Interviewer: A lone tryptophan sits on a strand of our target, a cupin domain-containing protein from Flavobacteriaceae, and a nanobody is designed against the surface around it.

The target sequence is: MYAIAIDNTIAQQPFDGLQIEHLVKTPSLEILSISLARDTVFPKHISPKDVHLVVLEGSIDFYIENQIVTLTVQQHFGFSKGVEHWVKANTDAKFLIIR

The starting nanobody is: QVQLQESGGGSVQAGGSLKLSCAASGRSISNDLIGWFRQAPGQDREFVATIYKDGITFYADSVKGRFTISRDNAKNTGYLQMNSLKPEDTAVYYCAARDENTNSIAELEFYWGQGTQVTVSS

Computed backbone of the complex, before any changes:
């Protein structure tokens, strides 16, 4: 027997600074739900795993390796573990980190 | 529509300084993100510095502490002060602007200047 549960975390995350929640956290998979209010900075950091980023709502400037990648809704962007990056929200924005 | 014209490039010896200007016409850029980018021969164009409407700045690691981005909204002009120049700073420098006053995702592209050459000799 199994239980099926709908997770409403993404829909319920407020636009209030930087909000980070785990949707999935296992040894083999993390899915993070990120909410950024307009103009908020996600400070410089690295990921311990290779990342696939998917924008769900809004727009962000993604700074990595002396590049700016502007990402909008339904865009996917992948990057390697250990590479420093940071984010500035152009609008209220939500995106997933899958790693 | 905005037109951007860079000036202030030239040749300088290592350790020298230059100040680049980016004069805008056609509209006010006081609500724009202003950026400086550079491209050396055979290299991809890279981000150098950005200044947002709210005054927040970002710098590429290779220029941090040596370069300063600023703006003068009354003159409709952005600036890049470049100090302690190194031969590896040799490139064509481009000014770019993007309107930050948009809720439209389709309006997120930069307008670009024509570029100004900076050459740093050892």
């Amino acid at each position: 027997m199994y239980a099926i549960a709908i997770d409403n975390t993404i829909a319920q995350q407020p636009f209030d600074g930087l909000q980070i929640e785990h949707l999935v956290k296992t040894p083999s998979l993390e899915i993070l739900s990120i909410s950024l209010a307009r103009d908020t900075v996600f400070p410089k950091h690295i990921s311990p795993k290779d990342v696939h980023l998917v924008v769900l709502e809004g727009s962000i400037d993604f700074y990595i390796e002396n590049q700016i990648v502007t990402l909008t809704v339904q865009q996917h962007f992948g990057f390697s573990k250990g590479v420093e990056h940071w984010v500035k929200a152009n609008t209220d924005a939500k995106f997933l980190i899958i790693r | 529509q905005v037109q951007l014209q860079e000036s202030g490039g030239g040749s300088v010896q290592a350790g020298g300084s230059l100040k680049l200007s980016c004069a805008a016409s056609g509209r006010s850029i006081s609500n724009d993100l202003i950026g400086w980018f550079r491209q050396a021969p055979g290299q991809d164009r890279e981000f150098v510095a950005t200044i947002y409407k709210d005054g927040i700045t970002f710098y590429a690691d290779s220029v941090k502490g040596r370069f300063t981005i600023s703006r003068d909204n009354a003159k409709n002009t952005g600036y890049l002060q470049m100090n302690s120049l190194k031969p590896e700073d040799t490139a064509v420098y481009y000014c770019a602007a993007r309107d930050e006053n948009t809720n439209s995702i389709a309006e997120l592209e930069f307008y670009w200047g024509q570029g100004t050459q900076v050459t740093v000799s050892s």

Numbering runs sequentially along each chain, without an antibody scheme. How do they meet?

Designer: Every structure and binding effect here comes from computation rather than experiment. The nanobody's framework Phe47 rests on target Trp86, Tyr63 and Ile68, with CDR2 and CDR3 alongside. Each trial is compared with the parent sequence, the best design up to that point.

Interviewer: A colleague expects the nanobody to bind more poorly with Tyr52 to Glu plus Phe58 to Tyr. Is that so?

Designer: Yes, predicted binding is far worse, with no reliable pose. In CDR2, Tyr52 hydrogen-bonds to target Asp61 and Tyr63, while Phe58 lies against target Val41, Tyr63, Trp86 and Lys88. Glutamate could repel that aspartate, but neither mutation is tested alone.

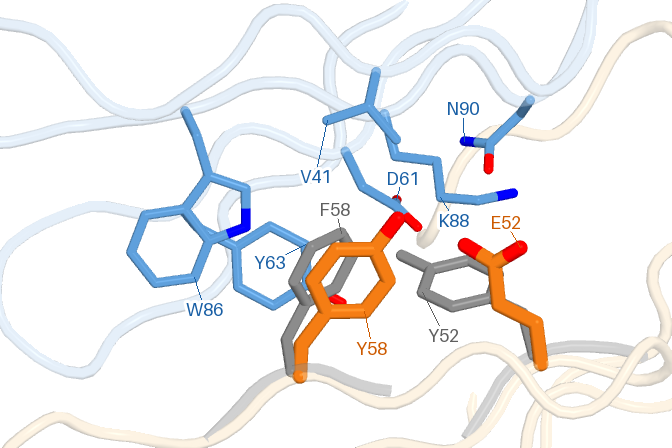
Tyr52 to Glu and Phe58 to Tyr, overlaid on the parent's pose near target Asp61, Tyr63 and Trp86, with old side chains gray, new ones orange and target residues blue. The close-ups each come from a single predicted structure, whose polar contacts are dashed; a bond that most other predictions lack is treated as absent in the text.

Interviewer: Does Thr50 to Lys improve or worsen binding?

Designer: It worsens it greatly in the prediction, leaving no trustworthy pose. This small CDR2 threonine hydrogen-bonds to target Tyr63, and a long, charged lysine probably cannot fit there.

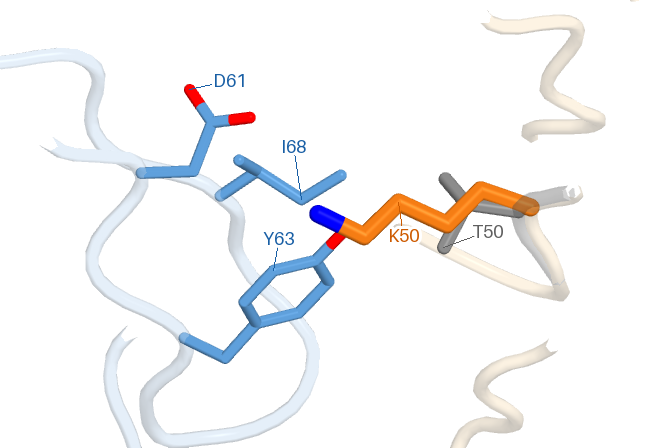
Thr50 to Lys, overlaid on the parent's pose near target Asp61, Tyr63 and Ile68.

Interviewer: True or false: Phe58 to Met boosts predicted affinity.

Designer: False; predicted affinity goes down. Methionine reaches the same target residues, but the nanobody's Phe47 loses contact with target Trp86. A flat, rigid ring may support this aromatic cluster better than a flexible chain.

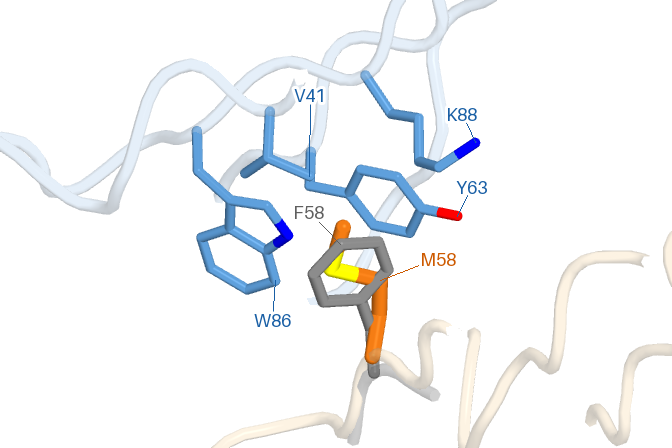
Phe58 to Met beside target Val41, Tyr63, Trp86 and Lys88.

Interviewer: My colleague thinks Ile56 to Thr weakens binding. Do you agree?

Designer: No, it is predicted to bind more strongly, and it joins the parent sequence. Either CDR2 side chain rests on target Lys88, and the nanobody's Glu100 loses a backbone hydrogen bond to target Arg38, so the contacts don't explain the gain. A small polar group may simply suit the lysine's surroundings.

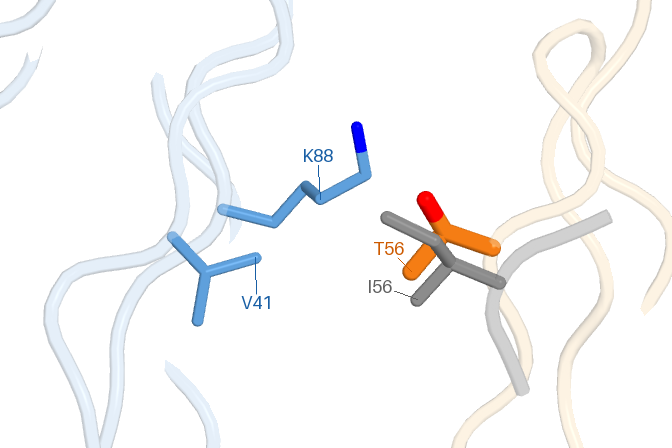
Ile56 to Thr beside target Val41 and Lys88.

Interviewer: Does Thr56 to Tyr help or hurt?

Designer: It hurts badly, by the prediction, and the pose becomes uncertain. Since isoleucine and threonine both fit against target Lys88, the ring is plausibly too bulky.

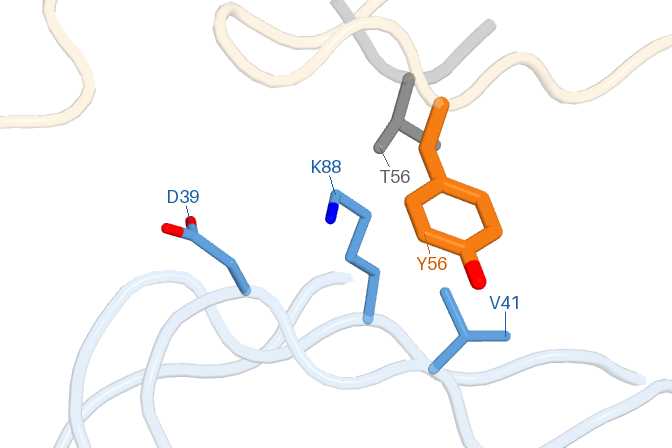
Thr56 to Tyr near target Asp39, Val41 and Lys88.

Interviewer: True or false: Lys53 to Arg with Thr102 to Gly raises predicted affinity.

Designer: True, computed affinity rises, and both carry forward. In CDR3, Thr102 only grazes target Ser59, whereas glycine makes a backbone hydrogen bond to it, perhaps through added flexibility. In CDR2, Lys53 has no lasting contact, and arginine sits near the like-charged target Arg38. The nanobody's Thr50 gains packing on target Tyr63, while its Ile105 leaves target Thr72. Neither mutation can take sole credit.

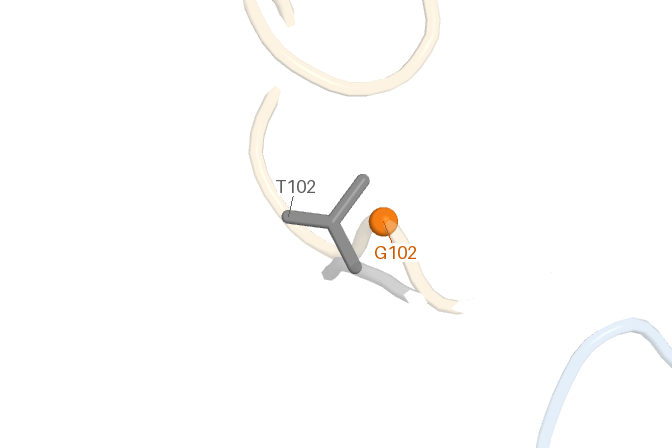
Thr102 to Gly, with no target residue near enough to draw.

Interviewer: Is my colleague right to expect poorer binding from Thr57 to Ile with Glu100 to Gln?

Designer: No, modelled binding strengthens, and both are kept. Position 57 in CDR2 makes no regular contact either way. In CDR3, Glu100 sits near the like-charged target Asp39; neutral glutamine hydrogen-bonds to target Asn90 instead. The nanobody's Arg53 also gains a hydrogen bond to that asparagine's backbone, its Thr56 gains one to target Lys88, and its Asp54 settles against target Asp39. Relieved repulsion is a plausible reason, though the mutations come together.

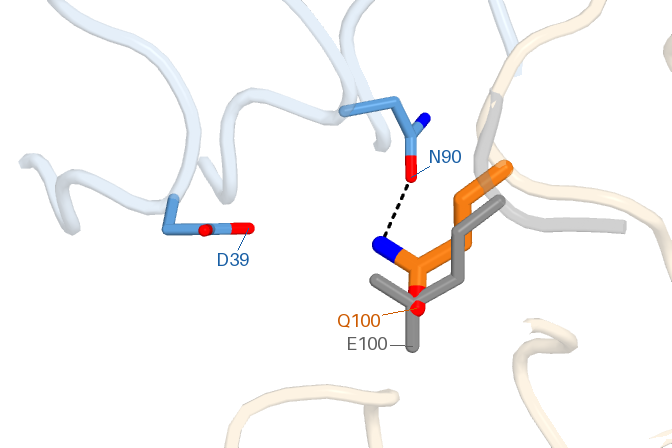
Glu100 to Gln beside target Asp39 and Asn90.

Interviewer: Do Tyr52 to Asp, Asp54 to Gln, Gly102 to Tyr and Ile105 to His improve or worsen things?

Designer: Predicted binding worsens sharply, with no dependable pose. CDR2 gives up the Tyr52 ring and the Asp54 salt bridge to target Lys88. In CDR3, the parent's Gly102 skims target Ser59 and its Ile105 rests on target Gln75. The CDR2 losses look likelier to matter, but that is inference.

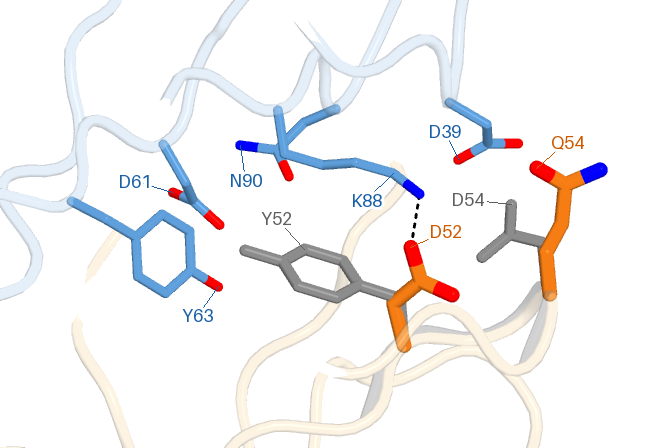
Tyr52 to Asp and Asp54 to Gln near target Asp39, Asp61, Tyr63 and Lys88.

Interviewer: True or false: Thr50 to Tyr, Asp54 to Gln, Phe58 to Tyr and Leu108 to Ser together boost predicted affinity.

Designer: False; predicted affinity falls steeply, and no convincing pose emerges. The tyrosines may crowd target Tyr63, and glutamine cannot form a salt bridge with target Lys88. Serine also removes the CDR3 leucine that covers target Ser59, Thr70 and Thr72. Any of these could contribute.

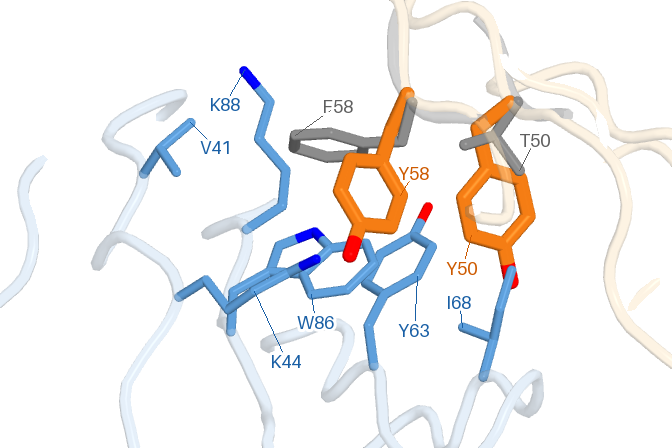
Thr50 to Tyr and Phe58 to Tyr, overlaid on the parent's pose near target Val41, Tyr63 and Trp86.

Interviewer: My colleague suspects Tyr52 to Gln with Arg53 to His binds more poorly. Your opinion?

Designer: The prediction agrees, by a wide margin. Glutamine keeps the hydrogen bond to target Tyr63 and the contact with Lys88, but loses target Asp61 and the packing on Tyr63. The parent's Arg53 now has a salt bridge to target Asp39, which histidine reduces to a hydrogen bond, also letting go of target Asn90. New CDR3 hydrogen bonds to target Arg38 and Ser59 apparently cannot compensate.

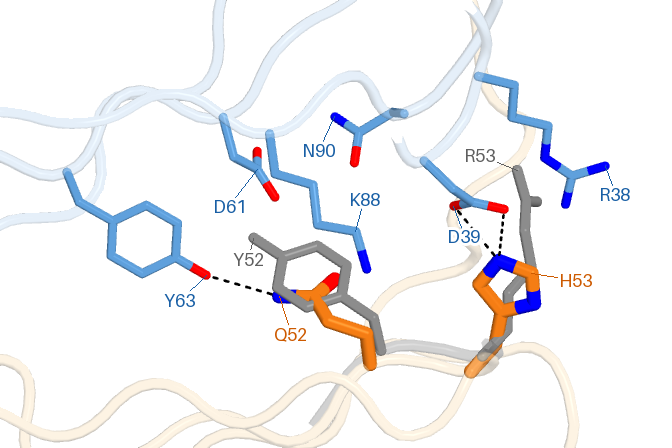
Tyr52 to Gln and Arg53 to His near target Asp39, Asp61, Tyr63 and Lys88.

Interviewer: Can you tell me whether Tyr52 to Ile with Asp54 to Ser improves or worsens binding to the target?

Designer: It worsens it considerably in the model, which finds no secure pose. Isoleucine's side chain cannot hydrogen-bond to target Asp61 or Tyr63. Serine removes a like charge near target Asp39, but also the salt bridge to target Lys88, so that may be a poor trade.

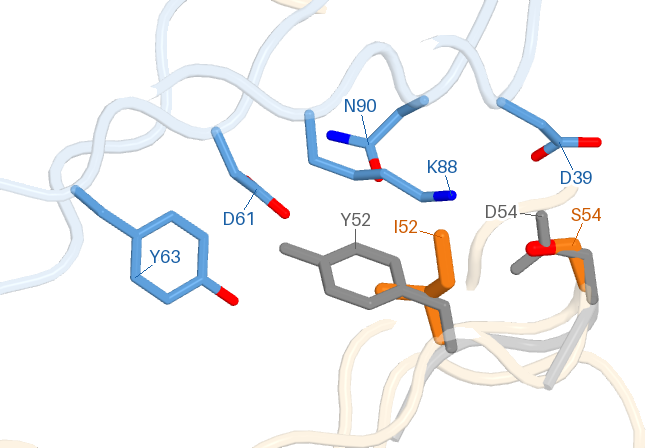
Tyr52 to Ile and Asp54 to Ser, overlaid on the parent's pose near target Asp39, Asp61, Tyr63 and Lys88.

Interviewer: True or false: predicted affinity rises with Asp54 to Asn, Phe58 to Leu, Asn103 to Asp and Leu108 to Trp.

Designer: False; computed affinity drops heavily, and the placement is unreliable. CDR2 loses the charge facing target Lys88 and the ring against target Trp86. In CDR3, Asn103, which has a backbone hydrogen bond to target Thr72, turns acidic, and tryptophan may be too large beside target Thr70. The causes cannot be separated.

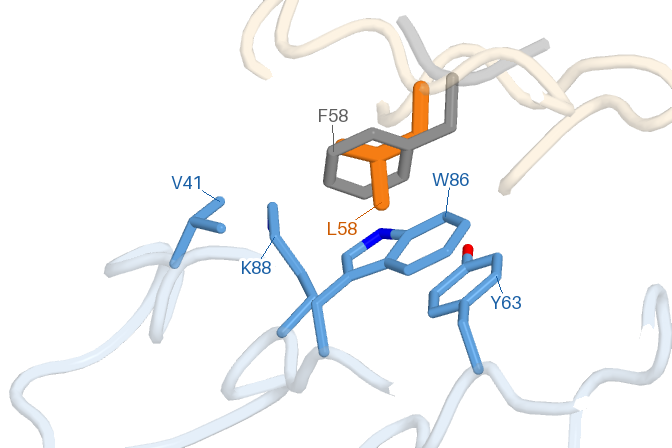
Phe58 to Leu near target Val41, Tyr63, Trp86 and Lys88.

Interviewer: Would Leu33 to Phe, Ser104 to Asn, Ile105 to Ala and Glu109 to Gln weaken binding, as my colleague believes?

Designer: No, predicted binding is stronger, and this becomes the parent sequence. In CDR1, Leu33 brushes target Asp61, and phenylalanine also brushes Tyr63 and Ile68. In CDR3, position 104 loses its faint contact with target Thr72, position 105 trades packing on target Gln75 for a light touch on Thr72, and position 109 stays clear. These marginal contacts don't account for the gain.

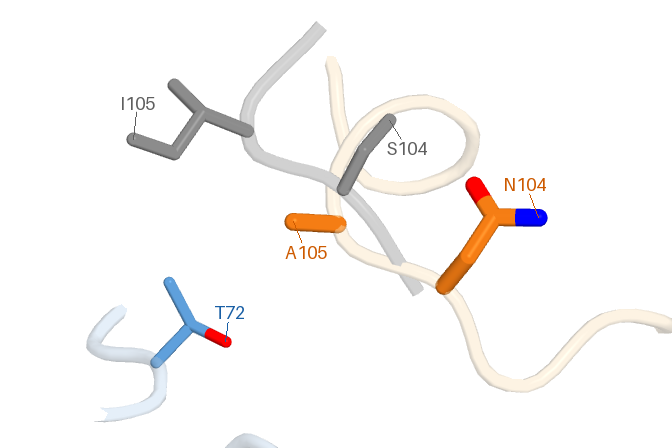
Ser104 to Asn and Ile105 to Ala near target Thr72, with the old binder overlaid on the new pose.

Interviewer: Does Arg98 to Asn improve or worsen binding?

Designer: It worsens predicted binding severely, leaving the pose unresolved. This CDR3 arginine forms a salt bridge with target Asp61 and hydrogen-bonds to target Thr70 and Asn90. Asparagine presumably lacks both the charge and the reach.

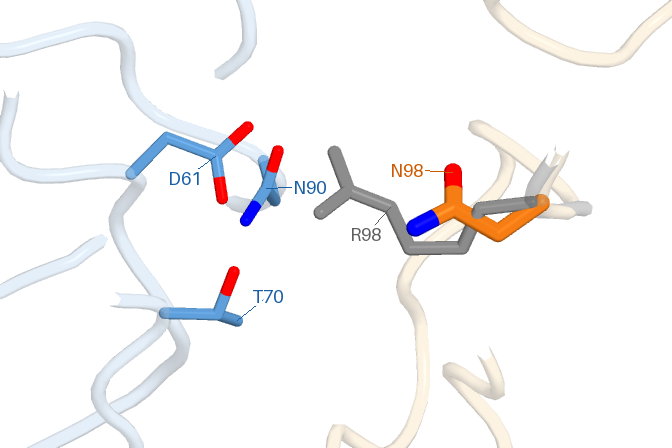
Arg98 to Asn, overlaid on the parent's pose near target Asp61, Thr70 and Asn90.

Interviewer: True or false: Phe58 to Tyr with Asn103 to Ser boosts predicted affinity.

Designer: False; modelled affinity is far lower. Tyrosine keeps target Tyr63 and Trp86 but loses Val41 and Lys88, while position 103 gives up slight contacts with target Arg38 and Thr91. The framework gains packing on target Gln67, but loses Phe47's contact with target Trp86, Glu46's hydrogen bond to target Asn66 and its own Asp61's salt bridge to target Lys44. The added hydroxyl may unsettle the cluster, though it is not tested alone.

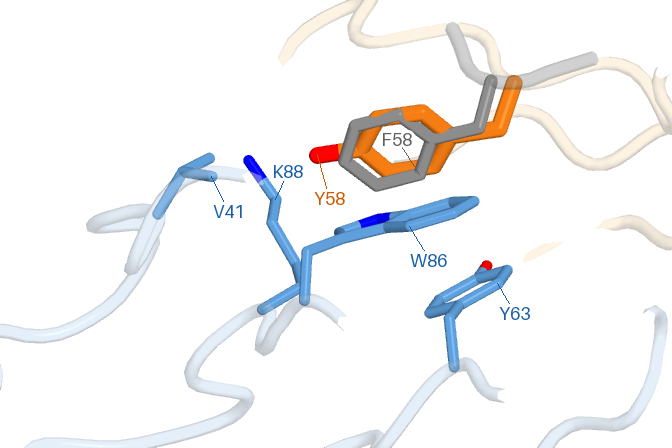
Phe58 to Tyr beside target Val41, Tyr63, Trp86 and Lys88.

Interviewer: My colleague expects poorer binding from Tyr52 to Phe, Arg53 to Tyr, Phe58 to Met and Phe110 to Tyr. Do you?

Designer: Yes, far poorer in the prediction, with no credible pose. CDR2 loses the hydroxyl that bonds to target Asp61 and Tyr63, and the charge that pairs with target Asp39. Methionine at 58 is already unfavorable alone, while CDR3's Phe110 only skims target Thr70.

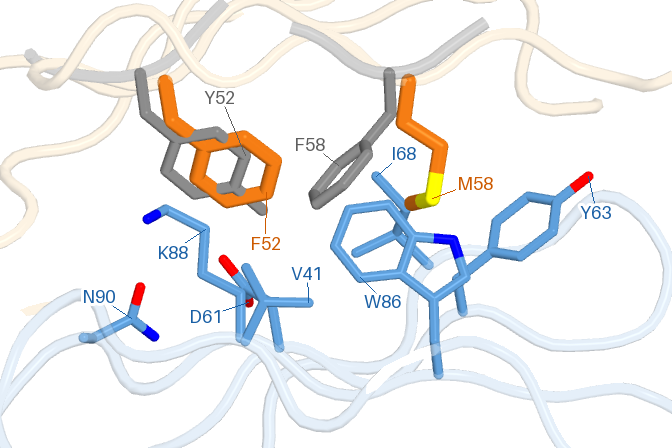
Tyr52 to Phe and Phe58 to Met near target Asp61, Tyr63, Trp86 and Lys88.

Interviewer: Does Arg53 to Leu with Arg98 to Asn help or hurt?

Designer: It hurts predicted binding greatly, and no pose is well supported. The salt bridges to target Asp39 and Asp61 are both given up. Arg98 to Asn does comparable damage alone, so leucine's share is unknown.

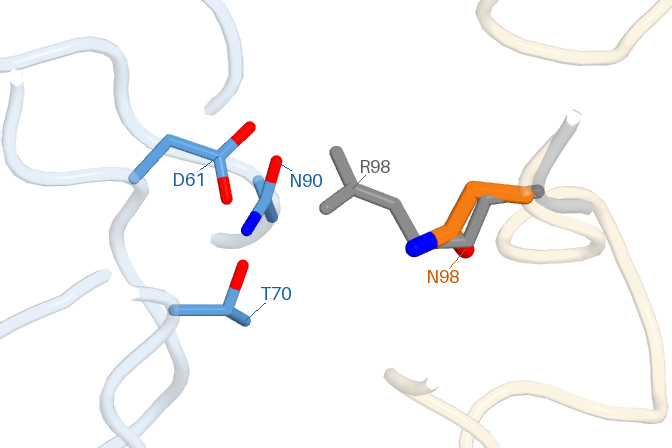
Arg98 to Asn, overlaid on the parent's pose beside target Asp61, Thr70 and Asn90.

Interviewer: Which design comes out best?

Designer: The one carrying Leu33 to Phe, Lys53 to Arg, Ile56 to Thr, Thr57 to Ile, Glu100 to Gln, Thr102 to Gly, Ser104 to Asn, Ile105 to Ala and Glu109 to Gln. It is predicted to bind far better than the start, with a confidently modelled interface.

Its sequence is: QVQLQESGGGSVQAGGSLKLSCAASGRSISNDFIGWFRQAPGQDREFVATIYRDGTIFYADSVKGRFTISRDNAKNTGYLQMNSLKPEDTAVYYCAARDQNGNNAAELQFYWGQGTQVTVSS

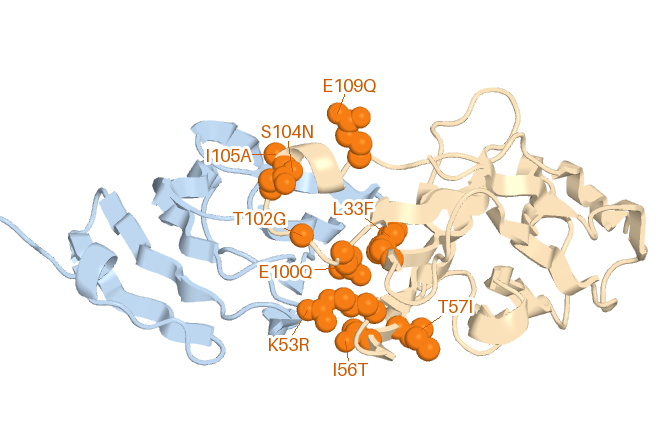
The final complex, with the target pale blue, the binder pale orange and side chains that differ from the start as orange spheres.

Interviewer: What does this target want from a binder?

Designer: The predictions favor phenylalanine at binder position 58, beside framework Phe47, over the target's Tyr63 and Trp86, and a long, positive side chain at 98 for target Asp61. They favor small, polar threonines at 50 and 56, facing target Tyr63 and Lys88.

On evidence from combined mutations only, they also favor tyrosine at 52 for its ring and hydroxyl, Arg53 for target Asp39, Asp54 for target Lys88, a neutral residue at 100 and leucine at 108 against target Thr70. They argue against bulk at 50 or 56, replacing the phenyl ring at 58, and removing the charges that pair with the target's Asp61 and Lys88.